A nanobody against a Nudix hydrolase domain

The surface this nanobody covers takes in an exposed strand, a neighbouring helix and the loops around them, on a Nudix hydrolase domain-containing protein from Pseudomonadota. The structures here come from prediction, and every effect on binding is a computed estimate rather than a measurement.

The target: MSVDKACPVVLRRREILEILAFEHPLAGLQLVKGSVEPGEPTDVAAARELFEEAGIQGTAVRALGTWRAPATGHLWAFHECHVAQPLPETWVHHAEDDGGHEFRFFWHPLMSEPGAAWHQLFKDALGFIRLSLATPD

The starting nanobody: QVQLVESGGGLVQAGGSLRLSCAASGITDRIVMMGWYRQAPGKERELVAGITIRLGIPYYADSVKGRFTISRDNAKNTVYLQMNSLKPEDTAVYYCAALERGVVYEYYWGQGTQVTVSS

Here is the predicted structure of the unmutated complex.
């Protein structure tokens, strides 16, 4: 089984449980996700992608499952990641992906339905994350 | 193996209603969600509504909230989609889906049933 993508899931609790997300300037609201490199463990890939796309160092602490995305057929491994340092309410990170883009990070209430500004692929991914967290192993 | 058979599609005037049914067989305790996806010509398949199996929690796409209701009859292993106030943009093939927990979370799909909403 060859996993295509790793998705680091960063959660925080304020009044409600929130998940880290970002605005891609061209493609809309998304979660951090990236390709797993050959031979790379998926928990390592999740932490690496978190650093590359968000500029933060985190540690994968729990596997949330491997999911075949219905839109693409790609296999995604989801890992909850903890970040030791406090994080801002929002920030901008220059990611080199696709020739370089400014990703604007924000916190999305986990249980809120994603609206039309969300990229469809990540509406599906949010649905899986909510399901996985509601049905712990 | 899980098998899903849809019924209830058809042609309806805008503002009308349809009720889709999905009869499931081979359901295991590893099925965690059942629901409905739809695909219009030239578009990606999109989630319409889902219901979690253990707690019965429904979920709806924004475009159908307030108009569509998902429900489940556990005794018959049947999931329903009540579609009210139908609009031409609801025209699509509707697929029943079941998500199975495993090493990989995989979807099982029905054959699809056509819903056509005329103005």
């Amino acid at each position: 089984m060859s996993v295509d993508k790793a998705c680091p899931v960063v959660l925080r609790r304020r009044e409600i449980l929130e998940i880290l997300a970002f605005e891609h300037p061209l493609a809309g609201l998304q979660l951090v996700k990236g390709s797993v490199e050959p031979g790379e463990p998926t928990d390592v890939a999740a932490a690496r992608e978190l650093f590359e796309e968000a500029g933060i160092q985190g540690t994968a602490v729990r596997a949330l499952g491997t999911w075949r995305a219905p839109a693409t057929g790609h296999l995604w491994a989801f890992h909850e990641c903890h970040v030791a340092q406090p994080l801002p309410e929002t920030w901008v990170h220059h990611a080199e992906d696709d020739g370089g883009h400014e990703f604007r990070f924000f916190w999305h209430p986990l249980m809120s339905e994603p609206g039309a500004a969300w990229h469809q692929l990540f509406k599906d991914a949010l649905g899986f994350i909510r399901l996985s967290l509601a049905t712990p192993d | 193996q899980v098998q899903l058979v849809e019924s209830g599609g058809g042609l309806v005037q805008a503002g009308g209603s349809l009720r889709l049914s999905c009869a499931a067989s081979g359901i295991t305790d590893r099925i965690v969600m059942m629901g409905w996806y739809r695909q219009a010509p030239g578009k990606e398949r999109e989630l319409v509504a889902g219901i979690t199996i253990r707690l019965g929690i429904p979920y709806y796409a924004d475009s159908v909230k307030g108009r569509f209701t998902i429900s489940r009859d556990n005794a018959k292993n049947t999931v329903y989609l009540q579609m009210n106030s139908l609009k031409p943009e609801d025209t699509a093939v509707y697929y029943c889906a079941a998500l199975e927990r495993g090493v990989v979370y995989e979807y099982y799909w029905g054959q699809g049933t056509q819903v056509t909403v005329s103005s």

Numbering runs sequentially along each chain, with no antibody scheme. Each trial makes one replacement in the incumbent, the best design so far.

Is the nanobody predicted to bind better with Y105L, in CDR3? No, far worse. Its Tyr105 forms backbone hydrogen bonds with the target's Thr66 and Arg68 while resting against Trp67 and Phe128. With leucine, no reliable binding arrangement emerges. Leucine could make the same backbone bonds, so the missing ring is the likely problem.

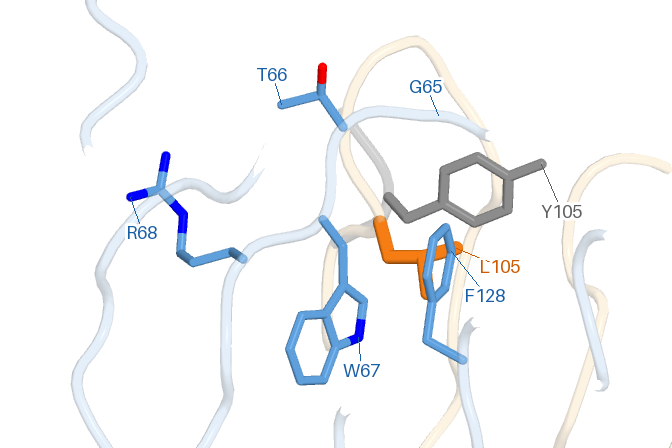
Y105L, overlaid on the earlier pose, near the target's Thr66, Trp67, Arg68 and Phe128, with the old side chain gray, the new one orange and target residues blue. Only one of the repeated predictions is pictured each time, with dashes for its possible hydrogen bonds; the text follows the consensus of the predictions, so the two can differ.

Does Y107V, also in CDR3, compromise predicted binding? Yes, severely. The binder's Tyr107 hydrogen-bonds to the target's Trp67 and lies against both it and Pro70. Valine is short and has no hydroxyl, which may be why the model cannot place this variant with confidence.

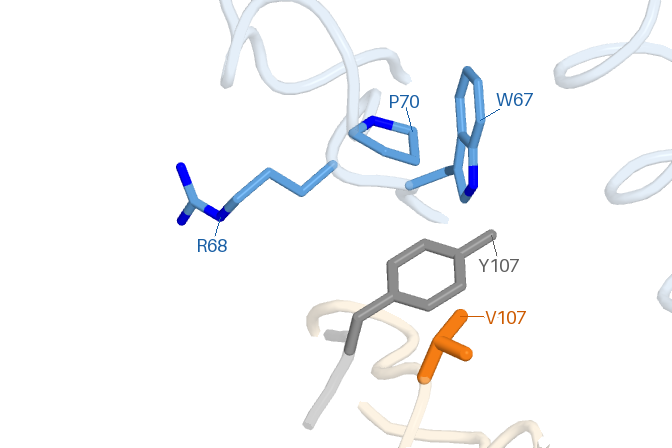
Y107V beside the target's Trp67, Arg68 and Pro70.

Is the modelled effect of R101Y on affinity positive, negative or null? Strongly negative. Arg101, in CDR3, only grazes the target's Thr135 and Asp137, yet tyrosine leaves the complex uncertain. Such light contacts don't explain so large a loss.

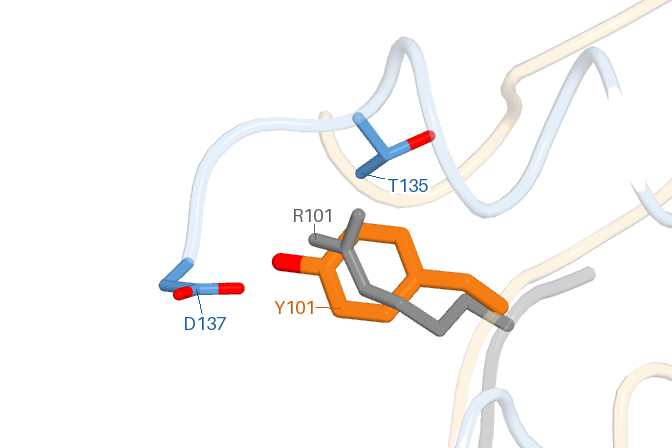
R101Y with the target's Thr135 and Asp137.

Does the Y59R variant retain, exceed or fall short of the incumbent's predicted binding? It exceeds it and becomes the incumbent. Tyr59, in CDR2, just brushes the target's Glu113, while the arginine sits near the target's Arg130. Like charges normally repel, so that pairing cannot account for the gain, though a positive side chain may suit the nearby glutamate.

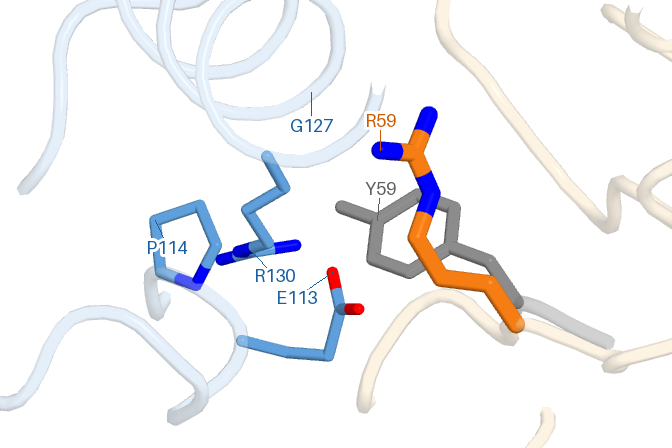
Y59R among the target's Glu113, Pro114, Gly127 and Arg130.

With Y107K, does computed binding drop? Yes, steeply. The binder again gives up the tyrosine that meets the target's Trp67 and Pro70, and no dependable pose results. Lysine has length and can donate hydrogen bonds, but like valine it lacks the flat ring this spot seems to need.

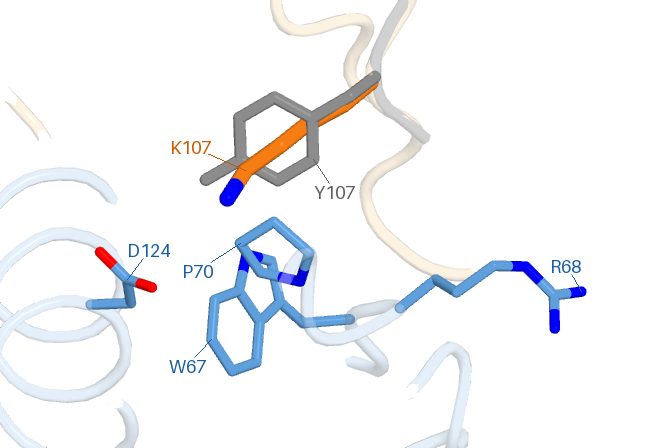
Y107K, overlaid on the earlier pose, near the target's Trp67, Arg68, Pro70 and Asp124.

Should the nanobody bind better with M33W, in CDR1? Yes, the prediction is better, and the replacement joins Y59R in the incumbent. Met33 has no consistent contact, whereas tryptophan lays its broad ring against Leu131 on the target's helix. Elsewhere, the binder's framework Tyr37 now touches and hydrogen-bonds to the target's Asp124, and its Arg59 bonds to the backbone of the target's Met111. The larger residue may help seat the whole binder.

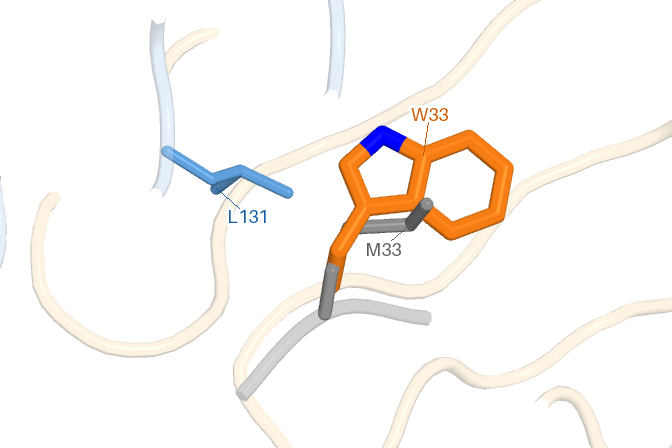
M33W next to the target's Leu131.

Is R101L expected to compromise binding? Yes, badly. The binder's Arg101 skims the target's Thr135, while leucine makes no lasting contact and the nanobody shifts position. With both tyrosine and leucine faring poorly, arginine's charge or its influence on the loop's shape may matter.

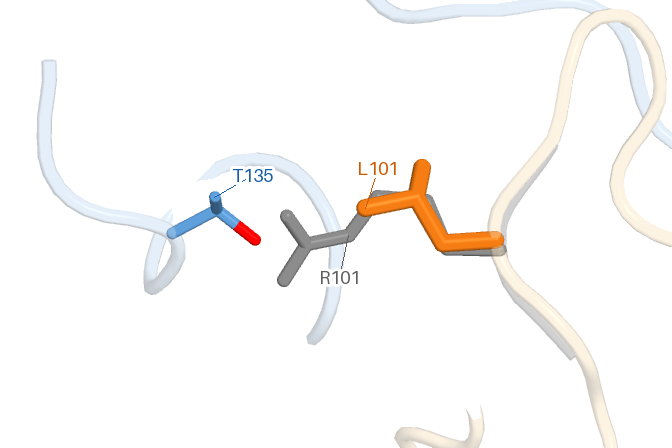
R101L near the target's Thr135.

Which way does W33F move predicted affinity, if at all? Down, so Trp33 stays. Phenylalanine still meets the target's Leu131, but the binder's Tyr37 trades the target's Asp124 for Pro70, and its Arg59 loses the bond to Met111. Touching Leu131 is apparently not enough, and tryptophan's extra bulk may be what supports those other contacts.

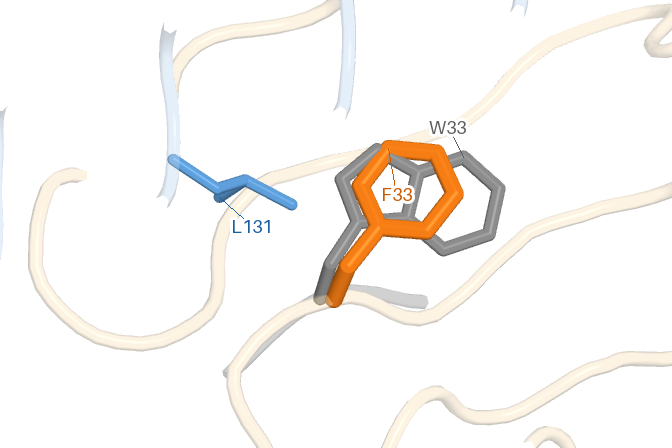
W33F next to the target's Leu131.

Does Y105D match, beat or trail the incumbent in modelled binding? It trails far behind. In place of the binder's ring against the target's Trp67 and Phe128 comes a small, charged group, and no convincing complex forms. Together with the leucine result, this suggests a need for a large aromatic surface.

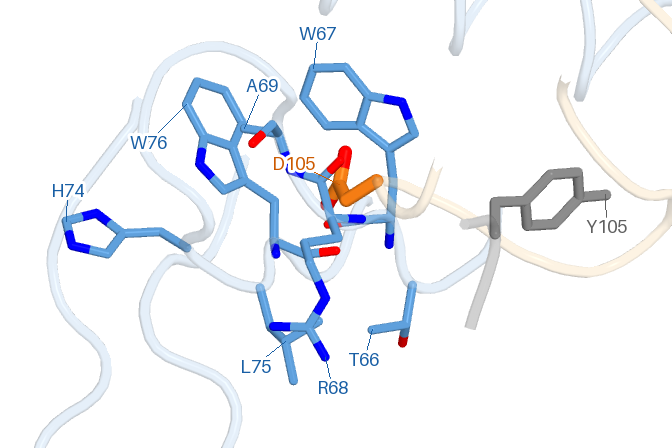
Y105D, overlaid on the earlier pose, with the target's strand residues Thr66, Trp67, Arg68 and Leu75.

Does predicted binding fall with P58A, in CDR2? No, it climbs, and the incumbent takes on the alanine. Neither residue keeps in contact with the target, so the interface offers no direct explanation. Removing proline's backbone constraint might let the neighbouring Arg59 settle more comfortably.

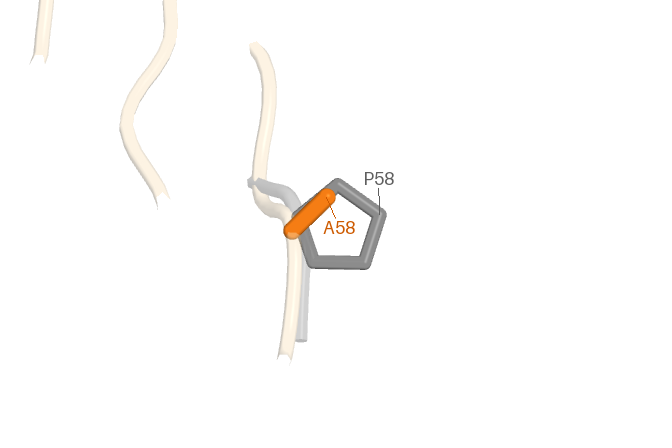
P58A, with no target residue close enough to draw.

Does R30S, in CDR1, make for a better binder in the model? No, about the same, and the incumbent keeps Arg30. Arginine and serine both lack a stable target contact, which fits the indifference to size and charge.

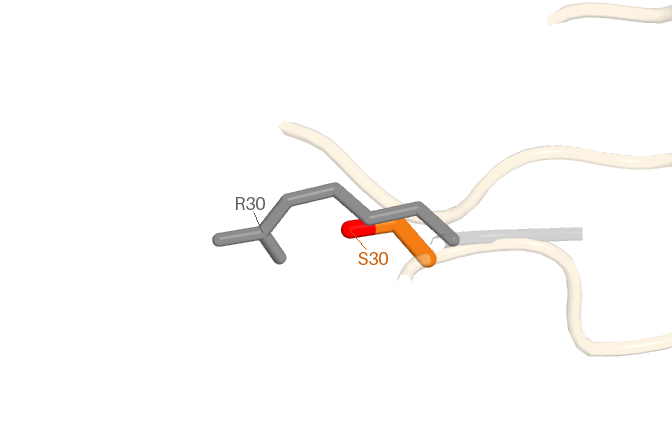
R30S, with no target residue within drawing range.

Does V32Y, further along CDR1, harm computed binding? Yes, greatly. The binder's Val32 nestles against the target's Leu131, and with tyrosine the model finds no trustworthy fit. A space that suits a compact hydrophobic group probably cannot hold the ring.

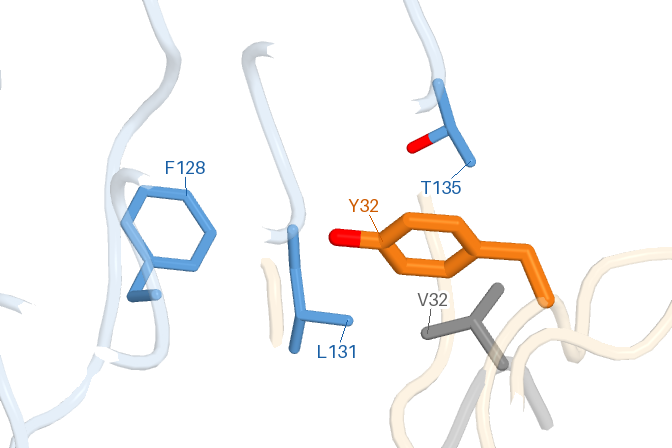
V32Y beside the target's Phe128, Leu131 and Thr135.

Is the predicted effect of L99A, in CDR3, a gain, a loss or neither? A large loss. The binder's Leu99 only lightly touches the target's Trp67 and Leu131, but with alanine its placement becomes doubtful. Leucine may fill space that supports the interface or the loop itself.

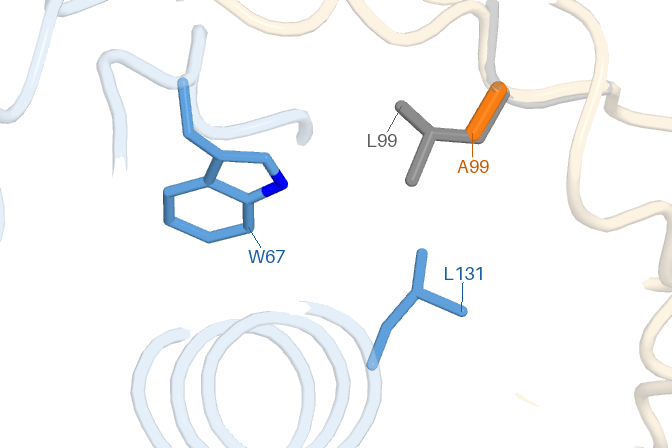
L99A, overlaid on the earlier pose, near the target's Trp67 and Leu131.

How does the expected binding of T52K compare with the incumbent's? It falls far short. Thr52, in CDR2, makes glancing contact with the target's Leu131, and the lysine variant has no well-defined pose. A long, positive side chain plausibly fits poorly beside this hydrophobic residue and the target's Arg130.

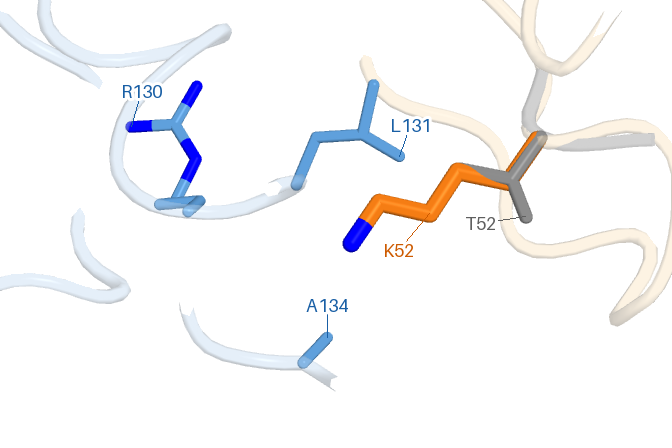
T52K with the target's Arg130, Leu131 and Ala134.

Does modelled binding decline with L99F? Yes, sharply. Swapping the binder's leucine, at the edge of the target's Trp67 and Leu131, for a ring leaves no credible arrangement. Since alanine also fares badly, the position seems to need leucine's particular size and shape.

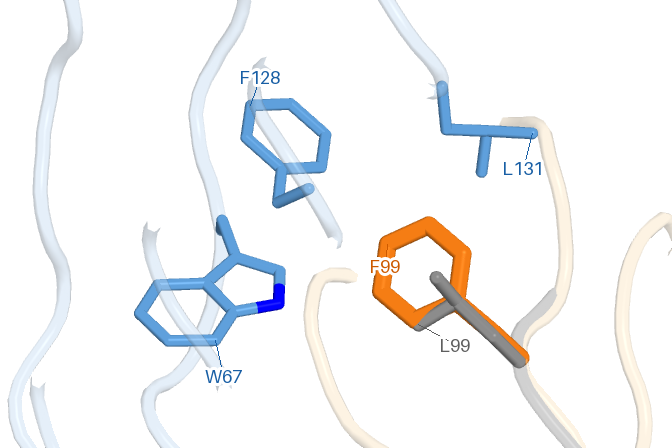
L99F, overlaid on the earlier pose, near the target's Trp67, Phe128 and Leu131.

The best design overall carries M33W/P58A/Y59R. It is predicted to bind far better than the starting nanobody, with a confidently modelled interface.

Its sequence: QVQLVESGGGLVQAGGSLRLSCAASGITDRIVWMGWYRQAPGKERELVAGITIRLGIARYADSVKGRFTISRDNAKNTVYLQMNSLKPEDTAVYYCAALERGVVYEYYWGQGTQVTVSS

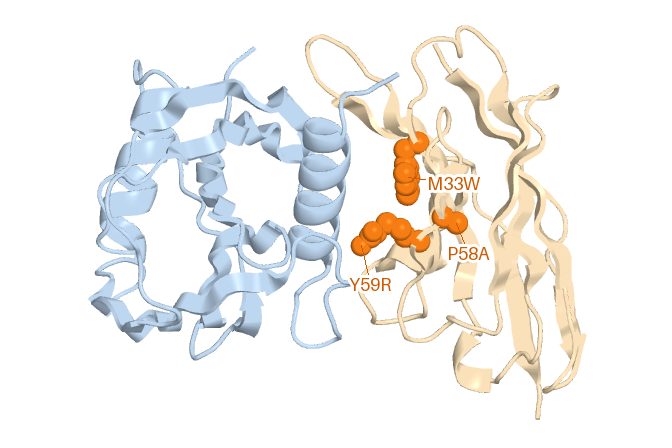
The whole final complex, with the target pale blue, the binder pale orange and the side chains that differ from the start as orange spheres.

Against this target, the predictions favor a CDR3 that pairs with the strand from Thr66 to Arg68 and presents aromatic rings: the binder's Tyr105 to Trp67 and Phe128, and its Tyr107 to Trp67 and Pro70. Around them, the binder's hydrophobic Val104 covers the target's Met1, Thr66 and Leu75, its acidic Glu106 forms a salt bridge with Arg68, and its Trp109 rests on Pro70, though these three positions are untested.

Facing the helix, the favored binder has a compact Val32 against the target's Leu131 and a Tyr37 hydrogen-bonded to Asp124. Tryptophan does best at binder position 33, although its own contact with Leu131 is not a steady feature of the final model. The binder's Arg59 ends up bonded to the target's Met111 backbone and salt-bridged to Glu113, despite Arg130 nearby, and alanine is preferred to proline at 58.

The predictions argue against removing the rings at binder positions 105 and 107, adding bulk at 32, putting lysine at 52, resizing Leu99 or making position 101 hydrophobic. Several of those residues hardly reach the target, so a light contact is no guarantee that a position is free to change.